User: The target is a DUF4178 domain-containing protein from Cyanophyceae: MHLFIFIQINAFTSFLQSDKNMVLEQKRGIESIDLNQTFVFVKAPIETVASAFVRVRQAERWEQDVYDREIVTTGQGFIVFQFQEQTWTSIYNFGFVPGCTPLDKKDTQTLSSLLQTRTVYYRVSDTGGYIGYELYENGNFIETLDFEEDISFYFQSQNRQLQREDMGSVYGFIYDFMVEQDIYIPAIRRVENQQGYVRLLGPELENLERSDFERIDYLTLG
The starting nanobody is: EVQLVESGGGLVQAGDSLRLSCTASGRTIFSEVIAWFRQAPGKEREFVSVIHLLLAYTDYADSVRGRFSISADSAKNTVYLQMNSLKPEDTAVYYCAVGDSLRRALRGDPKKYHHWGQGTQVTVSS

Structure prediction before any mutation:
């Protein structure tokens, strides 16, 4: 049980003041508890990002500025969202349709080029032991870390040189990278039901409410 | 580099409870995989429990599930193992260890841990 749940943030916030400091850090770095995820982050307003991504993936359905927490969809799709007071827009992949292409580095680079901005691809799998990111600026490759446990470590950057021995935990290094970029990865848990629907803001999403978001869009592929 | 110091071991009777502590220095355990292992005389080191604070993840060996509980206090850079309903079979030296394995299935493998504490003895008399 989070002490946080009983709290005062709703009416009487600031309290228990160690909690105030913790709330500020809750929207910082990686809070995901599901380690089988793919994201693309784009440093641009959500309206611009969603419009561009609809073109990139030729989305058949675009639900803009979703208001309630029970927005559900079927098939392969993406949730595009931006938090209040954050400059990055996030694209989160979900879907049940076999053969559809998940989010990839090509989406990430294409959006960086189309929008002339910074983008980041992020993927993690605790089943396969993979974690990595790739950073683009204005369509140009800047930096990548690609780690497959017991198989390979690859780091390349236009700005710095690092060896595996120069890092502590790879996950910790990537956490620090996201903090440095001001990217926040929320605790999202994919929940499947019998109809094949998923939710972004479900009962498993702790500490997040619709009011924390500037906007949420759903994009669905046929 | 990280240094780990265990404490809280001792001699207890079957059915008693005991709490072990593992305090890390040198760096925070926030982004680390921290585990408890134990080694009884004449046996190989075996997995007991694991925590990853950043991932909000814990797991337990079947032999201790439901009796042992792992937790952490990041402000004190400390991991705890609460051991309830202790049995003579729990008698062992208990070690904490830090590693960085991403694969969930390998978090019980001692070879995936690069730094170990000195161990603390737990003896459960019948």
């Amino acid at each position: 049980m989070h002490l946080f749940i009983f709290i005062q943030i709703n009416a009487f916030t600031s309290f228990l003041q160690s909690d105030k400091n913790m709330v500020l850090e809750q929207k910082r770095g990686i809070e995901s508890i599901d380690l089988n995820q793919t994201f693309v982050f784009v440093k641009a307003p959500i309206e611009t990002v969603a419009s561009a991504f609809v073109r990139v993936r030729q989305a058949e359905r675009w639900e803009q500025d979703v208001y309630d927490r029970e927005i559900v969809t079927t098939g392969q799709g993406f949730i595009v969202f931006q938090f209040q007071e954050q400059t990055w827009t996030s694209i989160y992949n979900f879907g049940f349709v076999p053969g559809c292409t998940p989010l990839d580095k090509k989406d990430t680079q294409t959006l960086s080029s189309l929008l002339q901005t910074r983008t980041v691809y992020y993927r993690v799998s605790d089943t396969g032991g993979y974690i990595g990111y790739e950073l683009y600026e204005n369509g140009n490759f800047i930096e990548t870390l690609d780690f497959e446990e017991d198989i390979s470590f690859y780091f390349q950057s236009q700005n710095r040189q690092l060896q595996r021995e120069d890092m502590g935990s790879v996950y910790g290094f990537i956490y620090d990278f996201m903090v440095e970029q001001d990217i926040y990865i929320p605790a999202i848990r994919r929940v499947e039901n019998q109809q094949g629907y998923v939710r972004l803001l479900g009962p498993e999403l702790e500490n997040l409410e619709r009011s924390d978001f500037e906007r949420i869009d759903y994009l669905t592929l046929g | 580099e990280v240094q780990l110091v265990e404490s809280g071991g001792g001699l207890v009777q079957a059915g008693d409870s005991l709490r072990l502590s593992c305090t890390a220095s040198g760096r925070t355990i926030f982004s680390e995989v921290i585990a408890w292992f134990r080694q009884a005389p004449g046996k190989e080191r075996e997995f007991v429990s694991v925590i990853h604070l950043l991932l909000a993840y814990t797991d337990y060996a079947d032999s201790v599930r439901g009796r042992f509980s792992i937790s952490a206090d990041s402000a004190k850079n400390t991991v705890y193992l609460q051991m309830n309903s202790l049995k003579p079979e729990d008698t062992a030296v208990y070690y904490c260890a830090v590693g960085d394995s991403l694969r969930r299935a390998l978090r019980g493998d001692p070879k995936k841990y690069h730094h170990w504490g000195q161990g603390t003895q737990v003896t459960v008399s019948s």

Model: All structures and outcomes here are predictions, with no measurements behind them.

User: In the nanobody, His52 grazes target Tyr171, Leu55 touches target Leu35 and Tyr171, and Leu102 nestles among target Gly129, Tyr130, Ile131, Phe147 and Tyr171. Does His52Asn/Leu55Asn/Leu102Gly raise, lower or preserve binding?

Model: It lowers predicted binding, so the start remains the baseline. No reliable pose emerges, but losing so much nonpolar surface is a plausible cause.

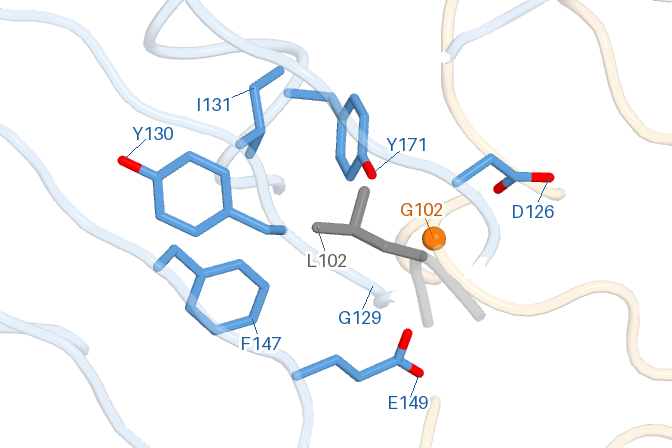
Leu102Gly near target Tyr130, Phe147 and Tyr171, with the old side chain gray, the new residue orange and the target blue. Here and below, any dashes link polar atoms that lie close in one sampled model; the description keeps to bonds found in a majority of the models.

User: Leu55Ala/Leu102Val trims the same two leucines. Is it a gain, a loss or neutral?

Model: A predicted gain, and the new baseline. The nanobody shifts: Ala55 meets target Asp34, while Val102 keeps target Gly129, Phe147 and a backbone hydrogen bond to target Glu149. Binder Val33 gains a backbone hydrogen bond to target Tyr171. Smaller nonpolar side chains may let the loops settle better.

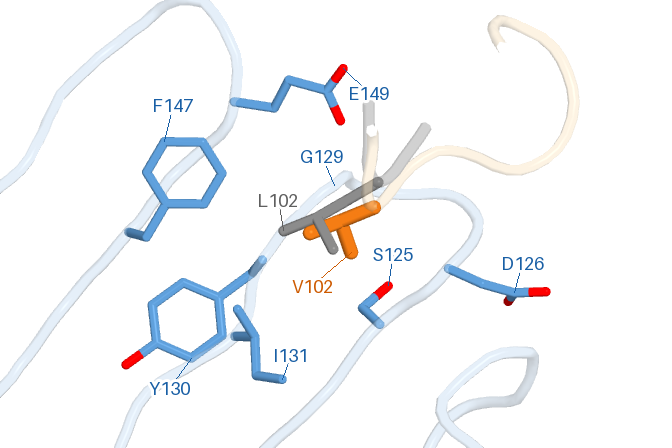
Leu102Val beside target Gly129, Phe147 and Glu149.

User: His52, in CDR2, now touches target Ile33 and Tyr171. Does His52Phe improve affinity?

Model: Yes, predicted affinity improves, and the change is kept. Phe52 rests against target Tyr171 in a shifted pose. Binder Val33 loses that tyrosine, but Val102 reaches both it and target Tyr130. A nonpolar ring probably suits this aromatic neighbor better.

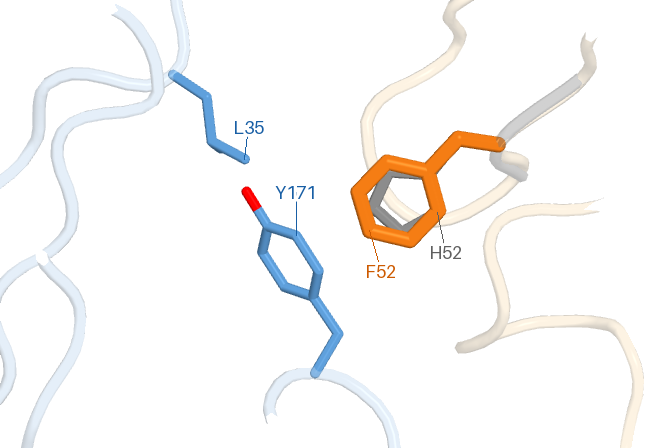
His52Phe near target Leu35 and Tyr171, with the old binder laid onto the new pose.

User: In CDR3, Ser101 hydrogen-bonds to target Glu149 and Arg103 forms a salt bridge with target Asp150. With Ser101Asp/Arg103Lys, is binding predicted to drop?

Model: Yes, sharply. The variant has no dependable pose. Aspartate may repel target Glu149, though the lysine could also contribute.

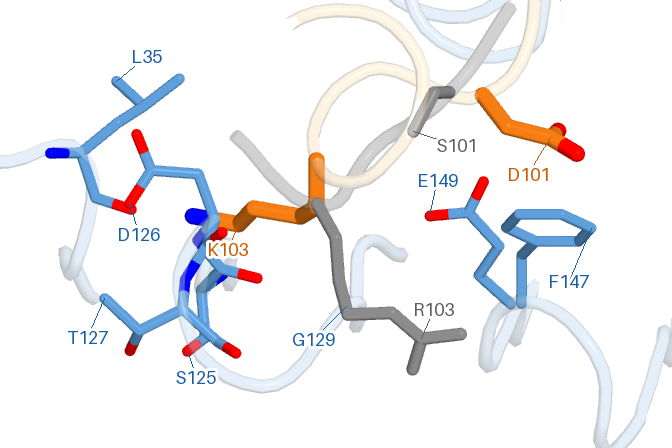
Ser101Asp/Arg103Lys laid onto the earlier pose, near target Asp126 and Glu149.

User: Binder Ser31 touches target Tyr175, Glu32 brushes target Ser169, and Phe52 meets target Tyr171. Does Ser31Leu/Glu32Arg/Phe52Gln raise, lower or preserve binding?

Model: It greatly lowers predicted binding. Leu31 keeps target Tyr175, but Arg32 and Gln52 find no lasting partner. The pose moves, breaking salt bridges to target Arg164 and Asp150. Both the missing ring and the charge reversal may matter.

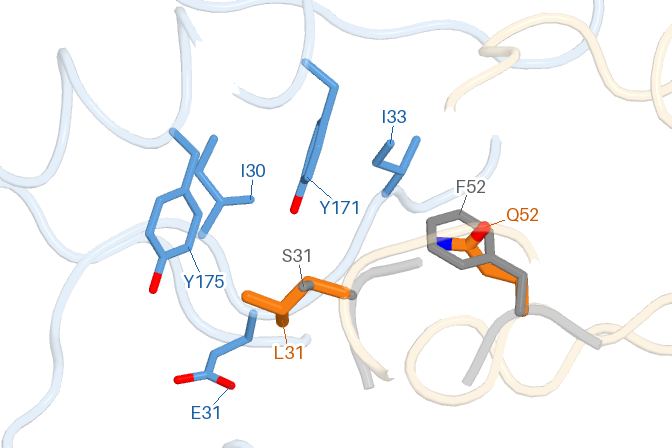
Ser31Leu/Phe52Gln near target Tyr171 and Tyr175, with the old binder laid onto the new pose.

User: In CDR1, Thr28 and Ile29 lack stable target contacts, while Ser31 touches target Tyr175. Is Thr28Lys/Ile29Leu/Ser31Thr a gain, a loss or neutral?

Model: A predicted gain, and all three join the baseline. The pose adjusts, and Thr31 touches target Gly172 as well as Tyr175. Its extra methyl may improve the fit, although Lys28 and Leu29, still without partners, could help indirectly.

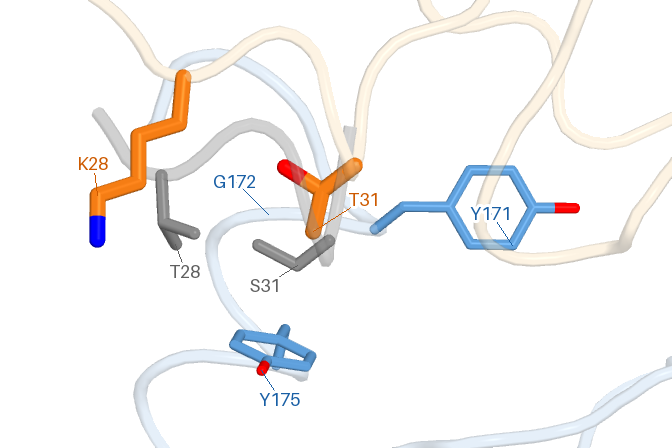
Thr28Lys/Ser31Thr with target Tyr171, Gly172 and Tyr175.

User: Binder Glu32 skims target Ser169, and Leu106 skims target Glu149 and Asp150. Does Glu32Tyr/Leu106Gly improve affinity?

Model: No, it reduces predicted affinity. Tyr32 meets target Gly168 and hydrogen-bonds to the target Ser169 backbone, but Gly106 disengages and binder Leu54 loses target Ile30. Glycine may also loosen CDR3.

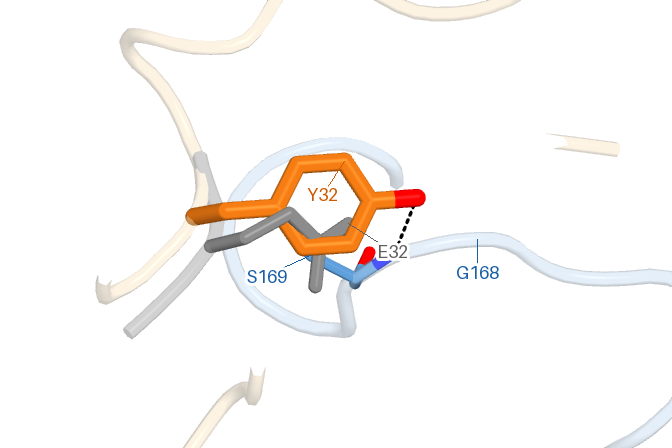
Glu32Tyr beside target Gly168 and Ser169.

User: Binder Ala56 grazes target Ile33, while Tyr57 and His114 have no regular target partner. With Ala56Gly/Tyr57Ser/His114Asn, is binding predicted to drop?

Model: Yes, it is predicted to drop. None of the replacements engages the target, and the contacts offer little explanation.

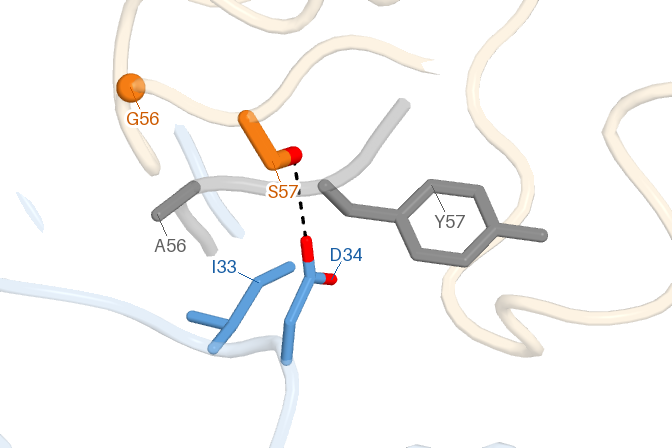
Ala56Gly/Tyr57Ser near target Ile33 and Asp34.

User: Binder Glu32 still brushes target Ser169, and Ser101 hydrogen-bonds to target Glu149. Does Glu32Tyr/Ser101Thr raise, lower or preserve binding?

Model: It lowers predicted binding substantially. Both positions keep their partners, but binder Thr31 loses target Tyr175 and Leu54 loses target Ile30. The added bulk may disturb packing elsewhere.

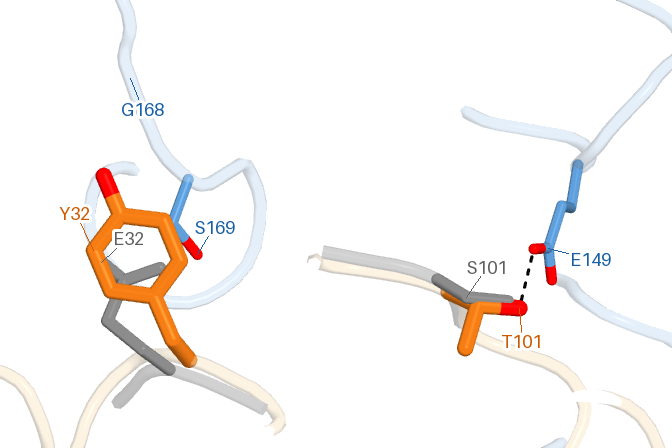
Glu32Tyr/Ser101Thr with target Glu149, Gly168 and Ser169.

User: Binder Phe30 leans on target Tyr175, and Leu54 on target Ile30, Tyr171 and Tyr175. Is Phe30Tyr/Leu54Met a gain, a loss or neutral?

Model: A predicted gain, giving a new baseline. Tyr30 keeps target Tyr175 and adds a hydrogen bond to the target Ile30 backbone. Met54 gives up target Tyr175 but gains a backbone hydrogen bond with target Ser32. The added hydroxyl and flexible methionine may together secure this target loop.

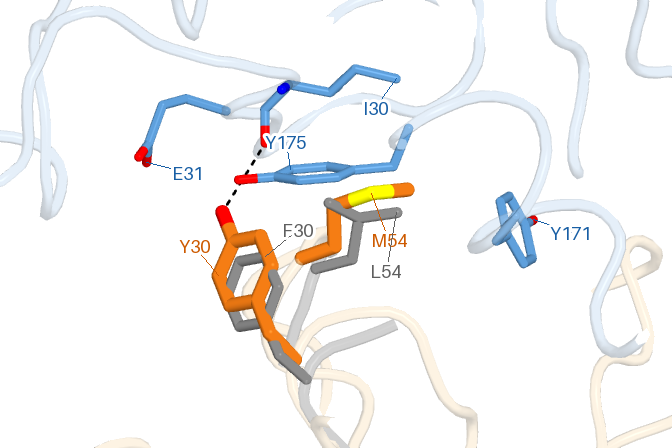
Phe30Tyr/Leu54Met beside target Ile30, Tyr171 and Tyr175.

User: Binder Val102 sits among target Gly129, Tyr130, Ile131, Phe147 and Tyr171, and Arg103 holds target Glu149 and Asp150. Does Val102Phe/Arg103Tyr improve affinity?

Model: No, predicted affinity falls steeply. In a shifted pose, Phe102 touches only target Asp126 and Gly129, and Tyr103 only Asp126. Phenylalanine is probably too large for the pocket, and tyrosine cannot replace a salt bridge.

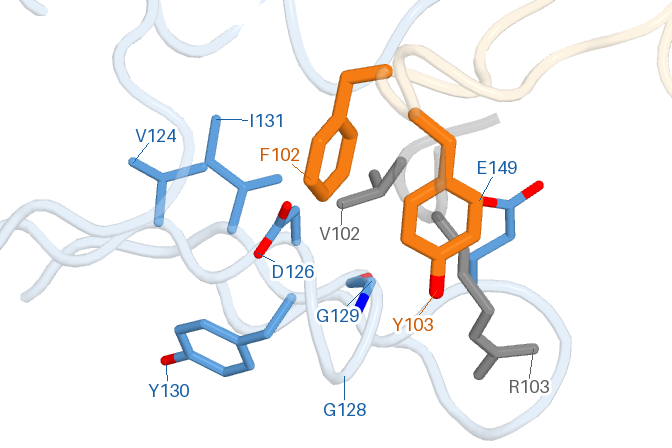
Val102Phe/Arg103Tyr near target Asp126, Gly129 and Glu149.

User: Binder Ser101 and Arg107 hydrogen-bond to target Glu149 and Tyr171, respectively. With Ser101Thr/Arg107Ser, is binding predicted to drop?

Model: Yes, by a wide margin. Thr101 keeps its bond, while Ser107 loses contact. That loss may matter, but both variants carrying Thr101 fare badly, so its branched side chain is also suspect.

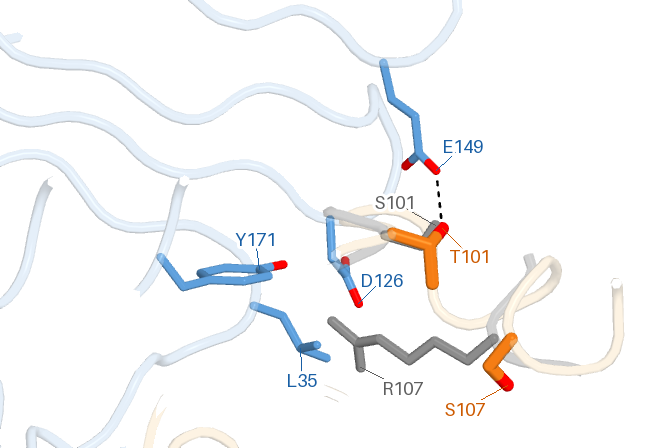
Ser101Thr/Arg107Ser with target Glu149 and Tyr171.

User: Binder Phe52 touches target Leu35 and Tyr171, and Arg104 forms a salt bridge with target Asp126. Does Phe52His/Arg104Lys raise, lower or preserve binding?

Model: It lowers predicted binding. His52 keeps only target Tyr171. Lys104 reaches target Leu35 and retains a backbone bond to target Asp126, but the salt bridge disappears, suggesting that arginine's shape matters alongside its charge.

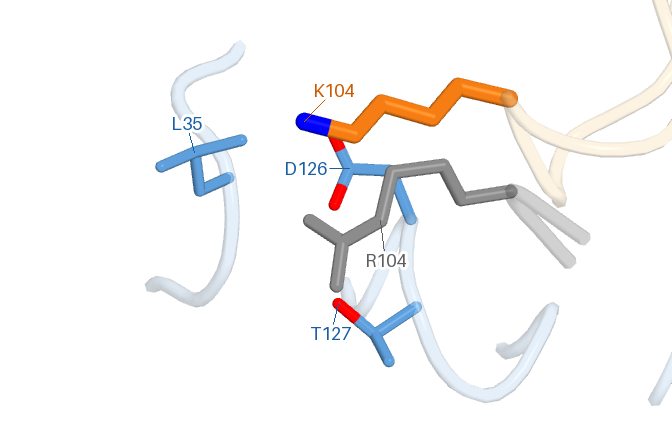
Arg104Lys near target Leu35, Asp126 and Thr127.

User: Phe52Arg alone replaces that same ring beside target Leu35 and Tyr171. Gain, loss or neutral?

Model: A large predicted loss. Arg52 touches target Ile33 and Tyr171 and forms a salt bridge with target Asp34, but binder Tyr30 and Met54 lose their hydrogen bonds to that loop. The new charge pair apparently cannot repay the disruption.

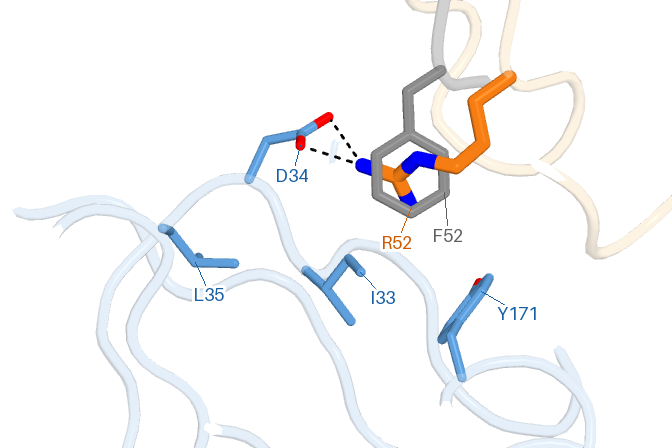
Phe52Arg among target Ile33, Asp34, Leu35 and Tyr171.

User: Binder Asp100 forms a salt bridge with target Arg164 and touches target Ser169. Does Asp100Asn improve affinity?

Model: No, it sharply reduces predicted affinity. Asn100 only grazes those partners, and binder Met54 and Val102 each lose a backbone bond. Since asparagine is similar in size, the missing charge is the likely cause.

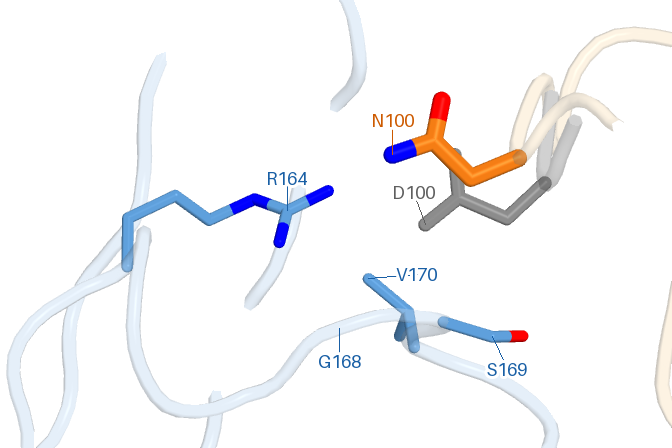
Asp100Asn beside target Arg164, Gly168 and Ser169.

User: Binder Tyr30 contacts target Ile30 and Tyr175, Thr31 meets target Gly172 and Tyr175, and Leu106 skims target Glu149 and Asp150. With Tyr30Ser/Thr31Ser/Leu106Phe, is binding predicted to drop?

Model: Yes, heavily. The pose is uncertain, so weaker CDR1 packing and crowding by Phe106 are only possible explanations.

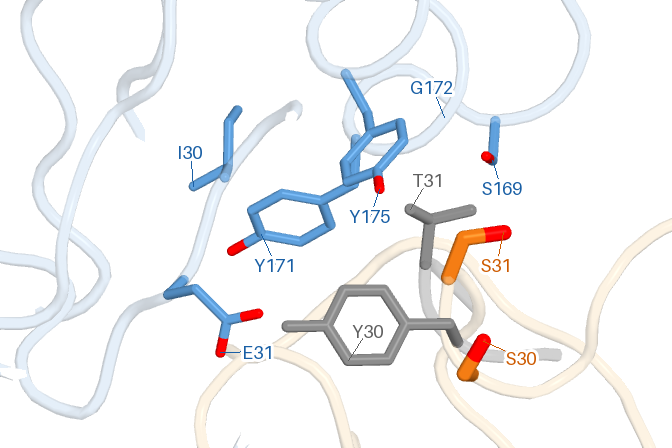
Tyr30Ser/Thr31Ser near target Ile30, Gly172 and Tyr175.

User: Binder Arg104 pairs with target Asp126, and Lys112 with target Glu149 and Asp150. Does Arg104Tyr/Lys112His raise, lower or preserve binding?

Model: It greatly lowers predicted binding. The pose shifts and neither replacement holds the target, probably because these acidic loops need positive partners.

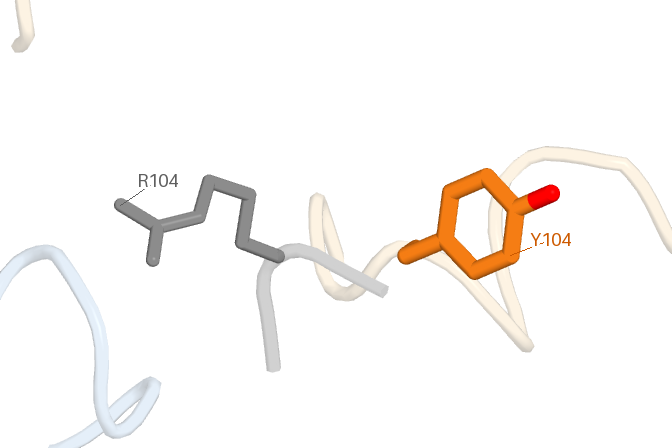
Arg104Tyr, with the old binder laid onto the new pose and no target residue close enough to draw.

User: Which design is best overall?

Model: The baseline carrying Thr28Lys/Ile29Leu/Phe30Tyr/Ser31Thr/His52Phe/Leu54Met/Leu55Ala/Leu102Val. It has a confidently modelled interface and is predicted to bind far better than the start: EVQLVESGGGLVQAGDSLRLSCTASGRKLYTEVIAWFRQAPGKEREFVSVIFLMAAYTDYADSVRGRFSISADSAKNTVYLQMNSLKPEDTAVYYCAVGDSVRRALRGDPKKYHHWGQGTQVTVSS

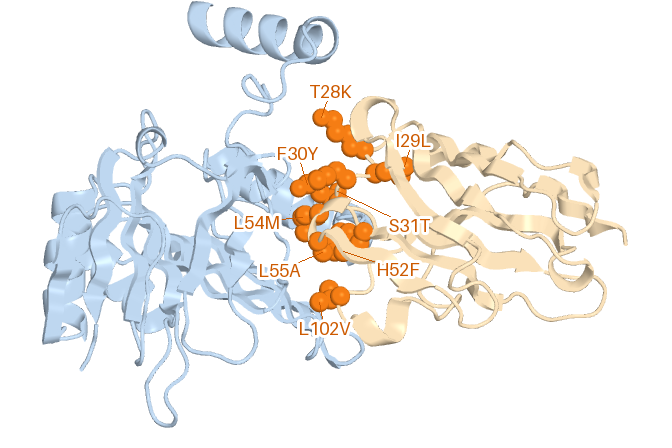
The final complex, with the target pale blue, the binder pale orange and side chains that differ from the start as orange spheres.

User: What does this target want from a binder?

Model: The predictions favor matched charges around a snug nonpolar center. In CDR3, that means Asp100 facing target Arg164, Arg104 facing target Asp126, and Arg103 and Lys112 facing target Glu149 and Asp150. Compact Val102 fills the pocket by target Phe147, while Ser101 and Arg107 supply hydrogen bonds.

In the other loops, they favor nonpolar Phe52 and Met54 against target Tyr171, small Ala55 by target Leu35, and aromatic Tyr30 with Thr31 against target Tyr175.

They disfavor polar or charged replacements at binder position 52, glycine or a bulky ring at 102, replacing Ser101, and removing the CDR3 salt bridges. Only positions 52 and 100 are changed alone, so the other preferences are less certain.